The target was RNA polymerase factor sigma-70 from Clostridium, possibly a single domain of it.

Target sequence, whose residues carry no prefix below: MDFNYVEELVYKCRSGDKLSKEKLAQEFRPLIINISKRTFIDGYEIHDLHNECYKSLFKCLELYNLDKHRFVAYATNAIKNNMNDLIKGTY

Starting antibody Fv, with heavy (H:) and light (L:) residues numbered sequentially along each chain: VH: QVQLQQSGAELVRPGTSVKISCKASGYTFTSYVIGWVKQRPGHGLEWIGDIYPETGVINYNEKFKGKATLTADTSSSTAYMQLSSLTSEDSAVYFCATSVKKREYWGQGTTLTVSS VL: DIQMTQSSSSFSVSLGDRTTITCKASEDINNLLAWFQQKPGNAPRLLISGASNLLTGVPSRFSGSGSGKDYTLSITSLQTEDVATYYCQQFSSLTETFGGGTKLEIK

In silico complex, binder last:
């Protein structure tokens, strides 16, 4: 994953570029698949887990402060934390 | 019943290539990741990489980039791992695995011996 | 790469005892940790994923706990069939890594 390329994609997404949003999702696809493959939540199929990760990614895109953090680190932590929260909440 | 059936043991010479197969049955092959693991005596377990057949997305352990090539044939529900430029360090048991609905299934292992 | 350290390579325990196996990550792995059991001649068996989630068919005497960098596998009332090598594995990074393994033996 190229951090500078991702920052460019985030900038373009915030300007309304739908193509850049698709490319951003593609950059995160390997991480999303990797986290999801061993996450087991009652009532969730594998595509539901992928969708939860993409929701977290796009929420980060809305909330990201370009002046504070690199987006990759921010979004990666948000995705992981969301998956953990879902696991804890399924009991 | 979910099964992963691996191809048989291989005895090969250094510098050659080998292709190990992992045939899946009893579940929707395209919907689940197939992972590959190396085990040498005294070295424990090493993750090689994963392939997601639905999208063709592959994650490699950087250590195995250029060594291992993962593919999947959805028409035969078979995953493959090719190992190239073989050395004695590639002698190991290789496993494929998949996680389906709160269970994980492993192939029986394929023993590779690289001998001069 | 995230290093996974299992400080004990082996130890002996008595039948019926409680035992714990520890695993330390070189960085926070957000509970994205799995525990495996492996007996000689067999493939590994996944026992626990997500640090504490027991897989289907795994006996309830197995449990997992921990957070951040520090994780444990607990076995209560050890049985003869629990003699094996136990590995932790993180799946927090794209390159997954295993611990070195901890072999349990019966006294």
């Amino acid at each position: 994953m190229d951090f500078n390329y991702v920052e460019e994609l985030v900038y373009k997404c915030r300007s309304g570029d739908k193509l850049s949003k698709e490319k951003l999702a593609q950059e995160f696809r390997p991480l999303i698949i990797n986290i999801s493959k061993r996450t087991f939540i009652d009532g969730y199929e594998i595509h539901d887990l992928h969708n939860e990760c993409y929701k977290s990614l796009f929420k980060c895109l809305e909330l990201y402060n370009l002046d504070k953090h690199r987006f990759v680190a921010y979004a990666t932590n948000a995705i992981k934390n969301n998956m953990n929260d879902l696991i804890k909440g399924t009991y | 019943q979910v099964q992963l059936q691996q191809s048989g043991a291989e005895l090969v010479r250094p510098g050659t290539s080998v292709k190990i197969s992992c045939k899946a049955s009893g579940y929707t092959f395209t919907s689940y990741v197939i992972g590959w693991v190396k085990q040498r005596p005294g070295h424990g377990l090493e993750w090689i990489g994963d392939i997601y057949p639905e999208t063709g997305v592959i994650n490699y352990n950087e250590k195995f980039k250029g060594k291992a090539t993962l593919t999947a044939d959805t028409s035969s529900s078979t995953a493959y791992m090719q190992l190239s430029s073989l050395t004695s360090e590639d002698s190991a048991v290789y496993f494929c695995a998949t996680s389906v609905k709160k269970r994980e299934y492993w192939g029986q292992g394929t023993t590779l011996t690289v001998s001069s | 790469d995230i290093q996974m350290t299992q400080s004990s390579s082996s130890f002996s325990v008595s039948l019926g005892d409680r035992t714990t196996i520890t695993c330390k990550a070189s960085e926070d792995i957000n509970n994205l940790l799995a525990w495996f059991q492996q007996k000689p001649g067999n493939a590994p068996r996944l026992l626990i994923s997500g640090a504490s989630n027991l897989l289907t068919g795994v006996p309830s005497r197995f449990s997992g706990s921990g957070s951040g960098k520090d994780y444990t596998l607990s076995i209560t009332s050890l049985q003869t069939e629990d003699v094996a090598t136990y590995y932790c594995q993180q799946f927090s990074s794209l390159t997954e890594t295993f611990g070195g393994g901890t072999k349990l033996e019966i006294k």

All structures and binding effects described here were computed, and none was measured.

## Candidate 1: H:N59->L

H:N59->L, in CDR-H2, was predicted to bind more weakly than the starting design, which remained the baseline. The asparagine had formed a hydrogen bond to the backbone of target P30. Leucine lay against P30 and N34 but could not make that bond, and the hydrogen bond from H:Y52 to H47 also disappeared. Nonpolar contact apparently did not repay the loss of polar pairing.

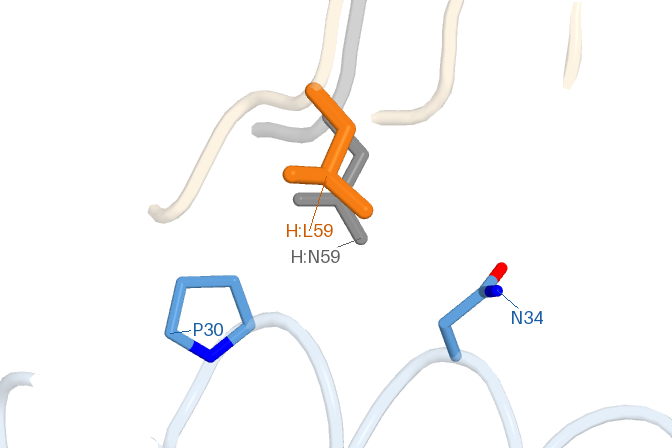
H:N59->L beside target P30 and N34, with the old side chain gray, the new one orange and target residues blue. These views use one predicted model apiece and draw its polar contacts as dashes; only those that persist from model to model count as bonds in the text.

## Candidate 2: L:F91->S

The CDR-L3 mutation L:F91->S left predicted binding about the same and was not kept. Serine gave up the ring's contact with R38 but preserved the backbone hydrogen bond to N34, which needs no particular side chain. The ring seemed dispensable in this background.

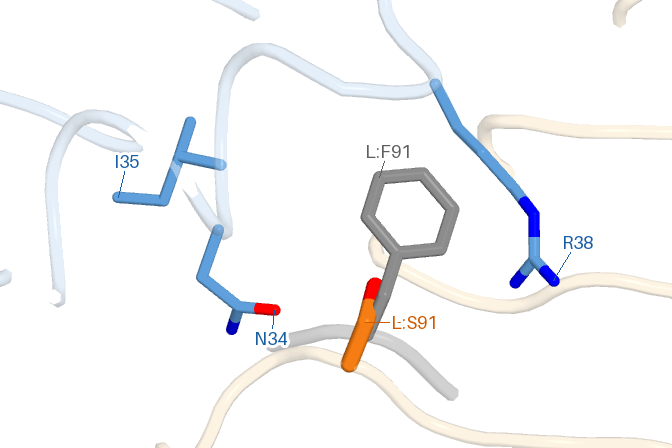
L:F91->S with target N34, I35 and R38.

## Candidate 3: H:D50->Q

With H:D50->Q in CDR-H2, predicted binding was essentially unchanged, as was the baseline. Aspartate had formed a salt bridge with K37. The neutral glutamine rested against that lysine and hydrogen-bonded to it and to N34, which may have offset the lost charge pairing.

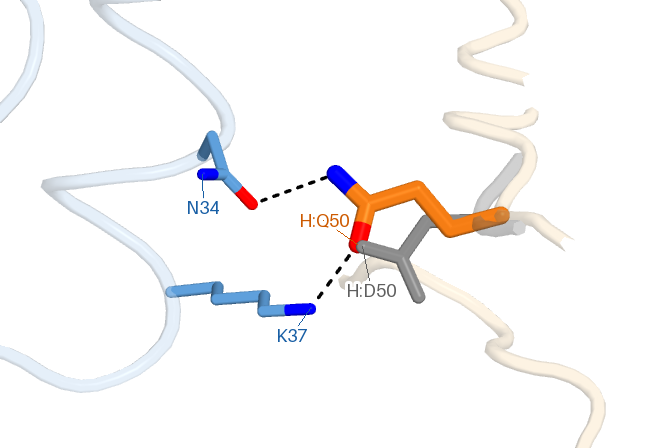
H:D50->Q near target N34 and K37.

## Candidate 4: L:N30->Y

L:N30->Y, in CDR-L1, was predicted to bind more tightly and became the baseline. Asparagine had touched K80 and hydrogen-bonded to N81 and, through its backbone, to N84. Tyrosine lay against K80 and N81 and reached N77 with a hydrogen bond. Meanwhile, L:N31 took up hydrogen bonding to N84, and L:F91 gained contact with I35. A broad ring with a polar tip probably suited this polar helical surface, although the neighboring changes may have contributed.

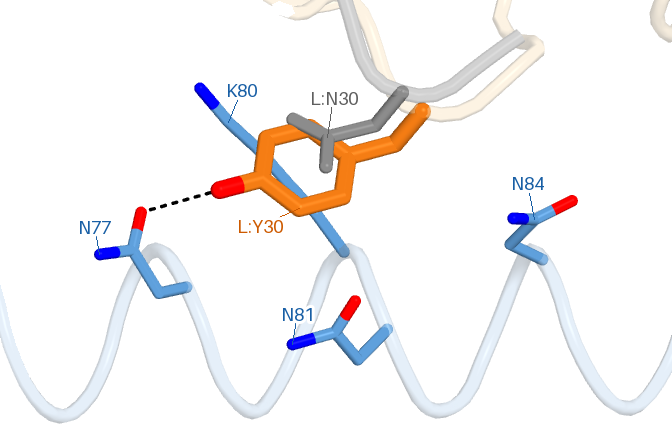
L:N30->Y alongside target N77, K80, N81 and N84.

## Candidate 5: L:F91->Q

Predicted binding weakened with L:F91->Q, and the CDR-L3 phenylalanine was retained. Glutamine added hydrogen bonds to R38 and the N34 backbone but lost contact with I35, while L:N31 disengaged from N84. Serine had been tolerated here, so loss of the ring alone was an incomplete explanation. The I35 contact may have mattered in the new baseline, or the longer polar side chain may have been costly to bury.

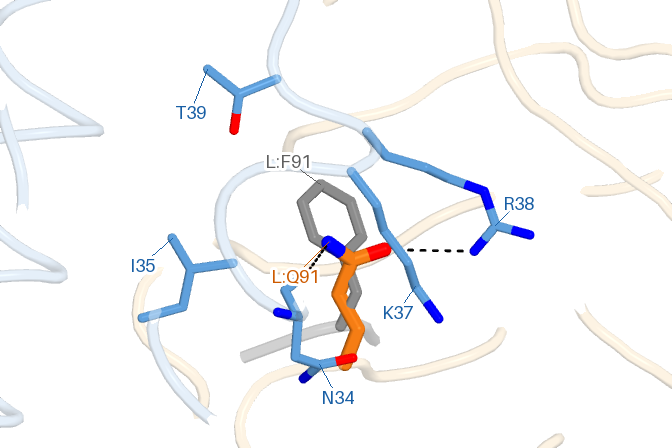
L:F91->Q among target N34, I35, K37, R38 and T39.

## Candidate 6: L:S49->V

The framework mutation L:S49->V was predicted to bind more weakly and was discarded. Serine had hydrogen-bonded to the backbone of R38 while touching F40. Valine contacted both loop residues but had no hydroxyl, which probably left the target backbone without its partner. The hydrogen bond between L:N31 and N84 was also lost.

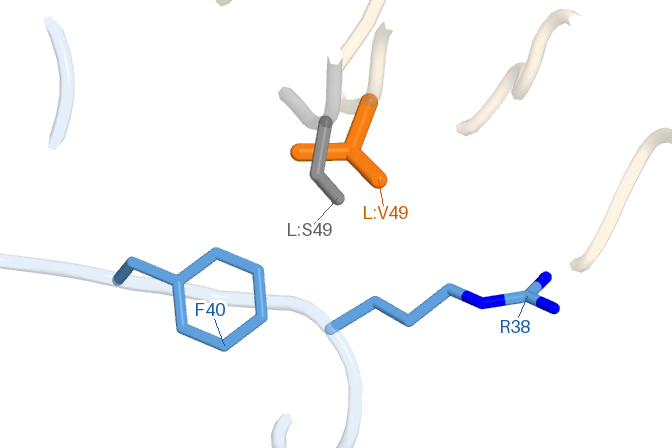
L:S49->V next to target R38 and F40.

## Candidate 7: L:L32->W

L:L32->W, in CDR-L1, was predicted to bind much more weakly, so the baseline stood. Tryptophan kept leucine's contacts with I35 and K80 and extended to M83 and N84. However, L:Y30 lost its hydrogen bond to N77, and H:D50 and H:N59 no longer sat closely against K37 and P30, respectively. These losses in both chains suggested that the bulky indole disturbed the overall fit.

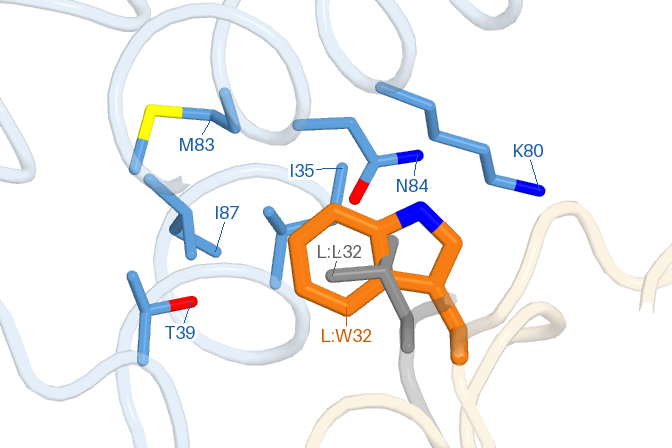
L:L32->W with target I35, T39, K80, M83, N84 and I87.

## Candidate 8: L:L32->F

At the same position, L:L32->F made little difference to predicted binding and was not adopted. Phenylalanine contacted M83 as well as I35 and K80, but L:N31 lost its interactions with N84. The site appeared to accommodate a ring smaller than tryptophan's without any net benefit.

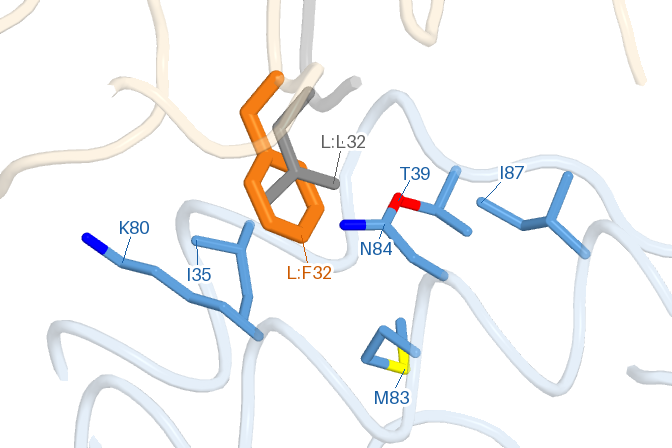
L:L32->F with target I35, T39, K80, M83, N84 and I87.

## Candidate 9: H:K101->Y

The candidate carrying H:K101->Y in CDR-H3 was predicted to bind more weakly and was set aside. Lysine had only grazed E45, and tyrosine made no persistent target contact. Elsewhere, H:K102 gained a salt bridge with D42, while L:N31 lost its hydrogen bond to N84. The contacts did not clearly explain the result, though removing a positive charge near acidic target residues may have played a part.

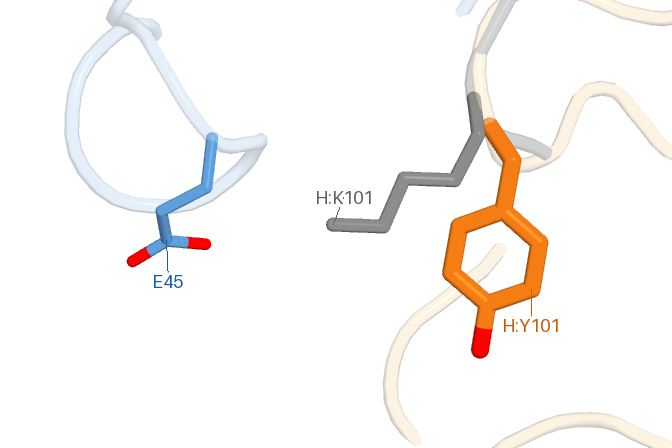
H:K101->Y near target E45.

## Candidate 10: H:V33->L

H:V33->L, in CDR-H1, was also predicted to bind more weakly, and valine stayed. Leucine maintained the contact with K37 and added I33, with no losses elsewhere. The contacts therefore did not account for the decline. One possibility was that the longer side chain fitted with strain.

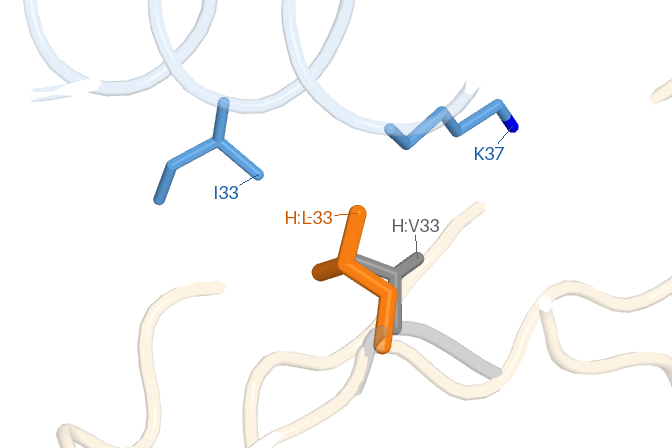
H:V33->L beside target I33 and K37.

## Candidate 11: L:Y30->G

Removing the CDR-L1 side chain with L:Y30->G weakened predicted binding, and the tyrosine was kept. Glycine made only a backbone hydrogen bond to N84, forfeiting the contacts with N77, K80 and N81. L:N31 also lost N84, and L:L32 lost I35. Together with the asparagine comparison, this suggested that tyrosine both covered the helix and helped position its own loop.

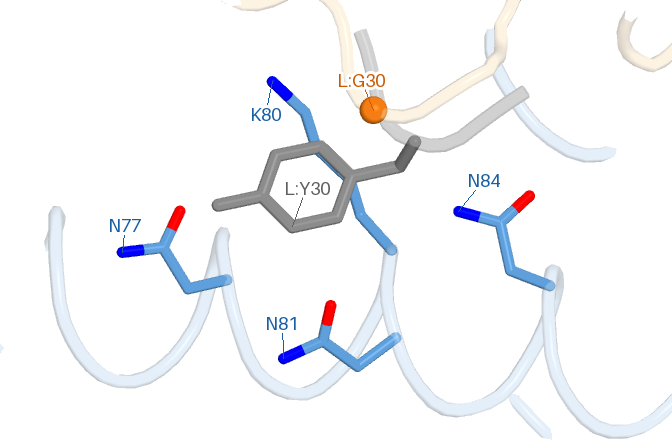
L:Y30->G alongside target N77, K80, N81 and N84.

## Candidate 12: L:L94->M

The CDR-L3 mutation L:L94->M was predicted to bind more tightly and was carried forward with L:Y30. Methionine touched the same residues as leucine, P30 and L31, while the hydrogen bonds from the L:F91 backbone to N34 and from the L:S92 side chain to K80 were lost. The gain was not evident from these contacts. A flexible, unbranched side chain may have conformed better to the hydrophobic patch.

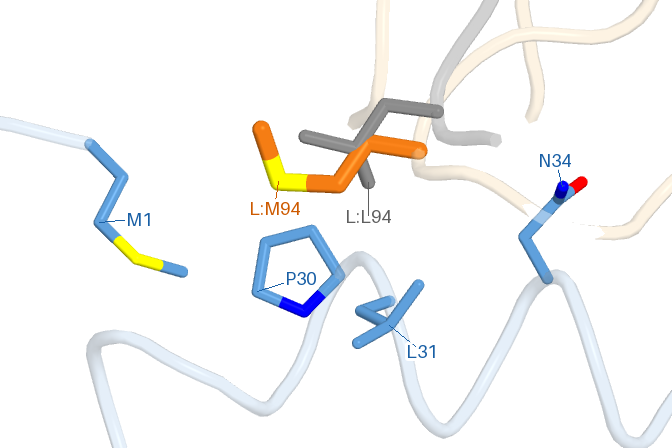
L:L94->M with target M1, P30, L31 and N34.

## Candidate 13: L:L32->M

L:L32->M was predicted to bind about as tightly as the baseline, which was left unchanged. In this background both leucine and methionine contacted I35, K80 and M83, and the mutation added only a contact between L:Y30 and N84. This CDR-L1 site seemed to accept moderately sized hydrophobic residues interchangeably.

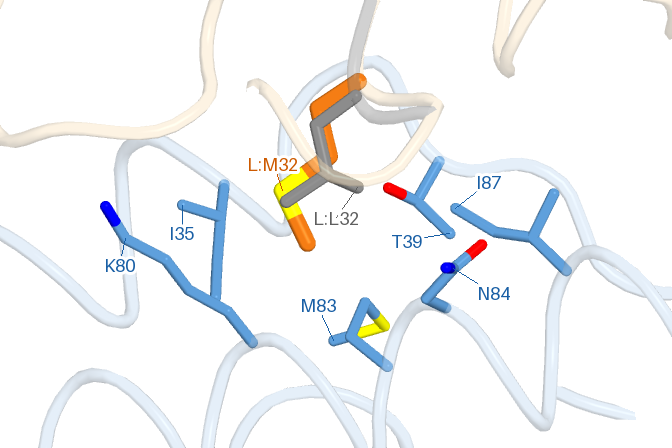
L:L32->M with target I35, T39, K80, M83, N84 and I87.

## Candidate 14: L:E96->D

Shortening a CDR-L3 acid through L:E96->D gave a design predicted to bind more tightly, and it became the baseline. Aspartate preserved the salt bridges with K37 and R38 and added a hydrogen bond to N34. Glutamate's close packing against K37 was lost, as was the contact between L:L32 and K80. The shorter side chain probably placed its carboxylate more favorably among these polar and basic residues.

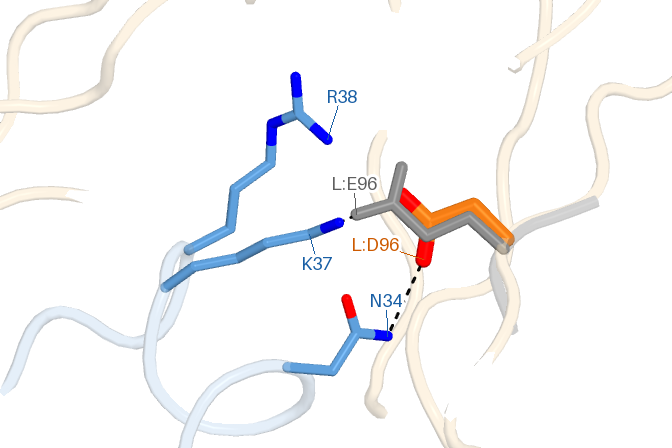
L:E96->D among target N34, K37 and R38.

## Candidate 15: L:G50->L

For L:G50->L, in CDR-L2, the prediction was weaker binding, and the mutation was dropped. Glycine had made only marginal contact with I87, whereas leucine pressed against T39 and I87. At the same time, close contacts were lost between H:Y32 and I46, H:D50 and K37, and L:N31 and N84. The added bulk may have shifted the target away from its other partners.

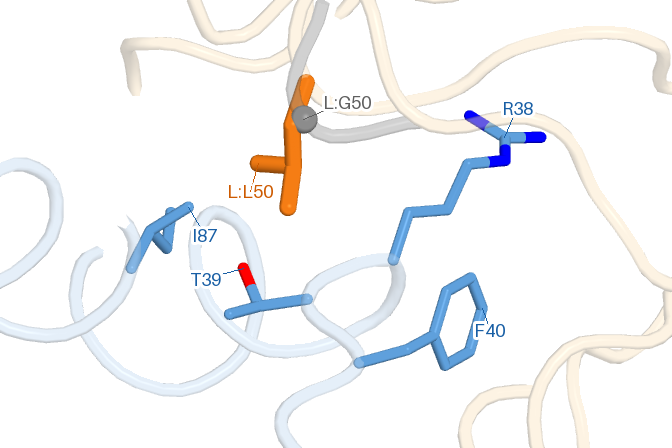
L:G50->L near target R38, T39, F40 and I87.

## Candidate 16: L:D96->Y

L:D96->Y was predicted to bind much more weakly, so aspartate remained in CDR-L3. Tyrosine lay against N34 and hydrogen-bonded to its backbone, but the salt bridges with K37 and R38 were gone. Heavy-chain packing against I46, H47 and P30 also diminished, and new polar contacts, including a salt bridge from H:K102 to D42, did not compensate. Lost charge and added bulk were both plausible causes.

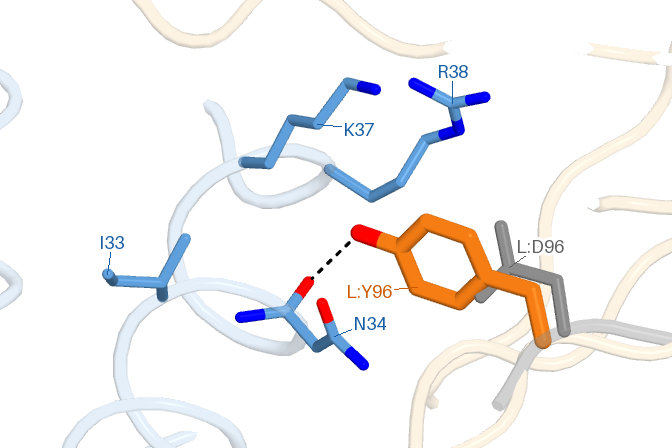
L:D96->Y among target I33, N34, K37 and R38.

## Candidate 17: H:S31->N

Predicted binding was about the same with H:S31->N, which was not retained. Both side chains at this CDR-H1 position only brushed I46 and H47, consistent with a peripheral site where a conservative polar exchange mattered little.

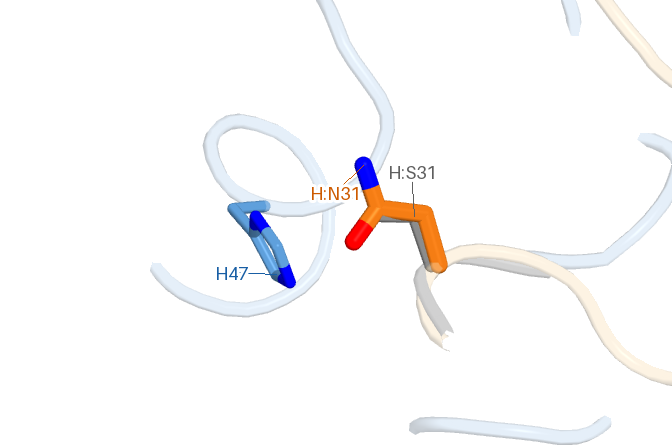
H:S31->N near target H47.

## Final design and target preferences

The best design was candidate 14, which combined L:N30->Y + L:L94->M + L:E96->D. It was predicted to bind much more tightly than the starting design, and its interface was modelled with confidence.

Final sequence: VH: QVQLQQSGAELVRPGTSVKISCKASGYTFTSYVIGWVKQRPGHGLEWIGDIYPETGVINYNEKFKGKATLTADTSSSTAYMQLSSLTSEDSAVYFCATSVKKREYWGQGTTLTVSS VL: DIQMTQSSSSFSVSLGDRTTITCKASEDIYNLLAWFQQKPGNAPRLLISGASNLLTGVPSRFSGSGSGKDYTLSITSLQTEDVATYYCQQFSSMTDTFGGGTKLEIK

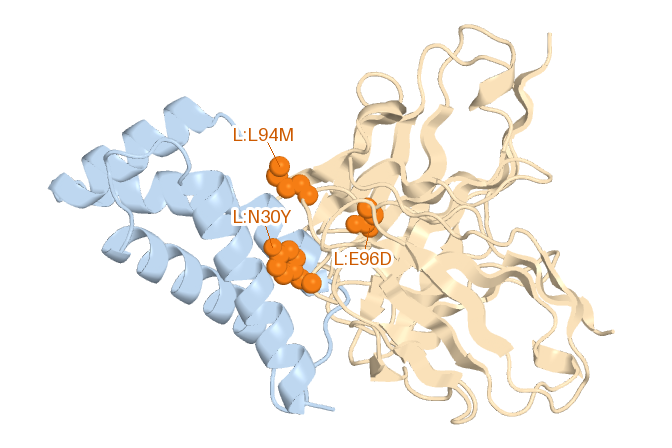
The final complex, with the target pale blue, the binder pale orange and the side chains that differ from the start shown as orange spheres.

The predictions favored an acidic and polar surface facing target N34, K37 and R38. A short acid at L:96 served best, accompanied by H:D50 at K37, where glutamine was also tolerated, and by H:E104 and L:Q89 at R38. Around this center, they favored tyrosine at L:30 against N77, K80 and N81, methionine at L:94 against P30 and L31, and leucine, methionine or phenylalanine at L:32 beside I35. Small polar residues were preferred where the target offered its backbone, with H:N59 at P30 and L:S49 at R38. The modelled interface also included H:Y52 and H:E54 at H47, H:V57 at R29, P30 and I33, and H:S99, H:K102 and L:L55 around F40, although these binder positions were not varied.

The predictions disfavored replacing those backbone-binding side chains with aliphatic ones, exchanging the L:96 acid or H:K101 for tyrosine, and placing glutamine at L:91 or glycine at L:30. They also argued against excess bulk, namely tryptophan at L:32 and leucine at L:50 or H:33, each of which touched more of the target yet was predicted to bind more weakly.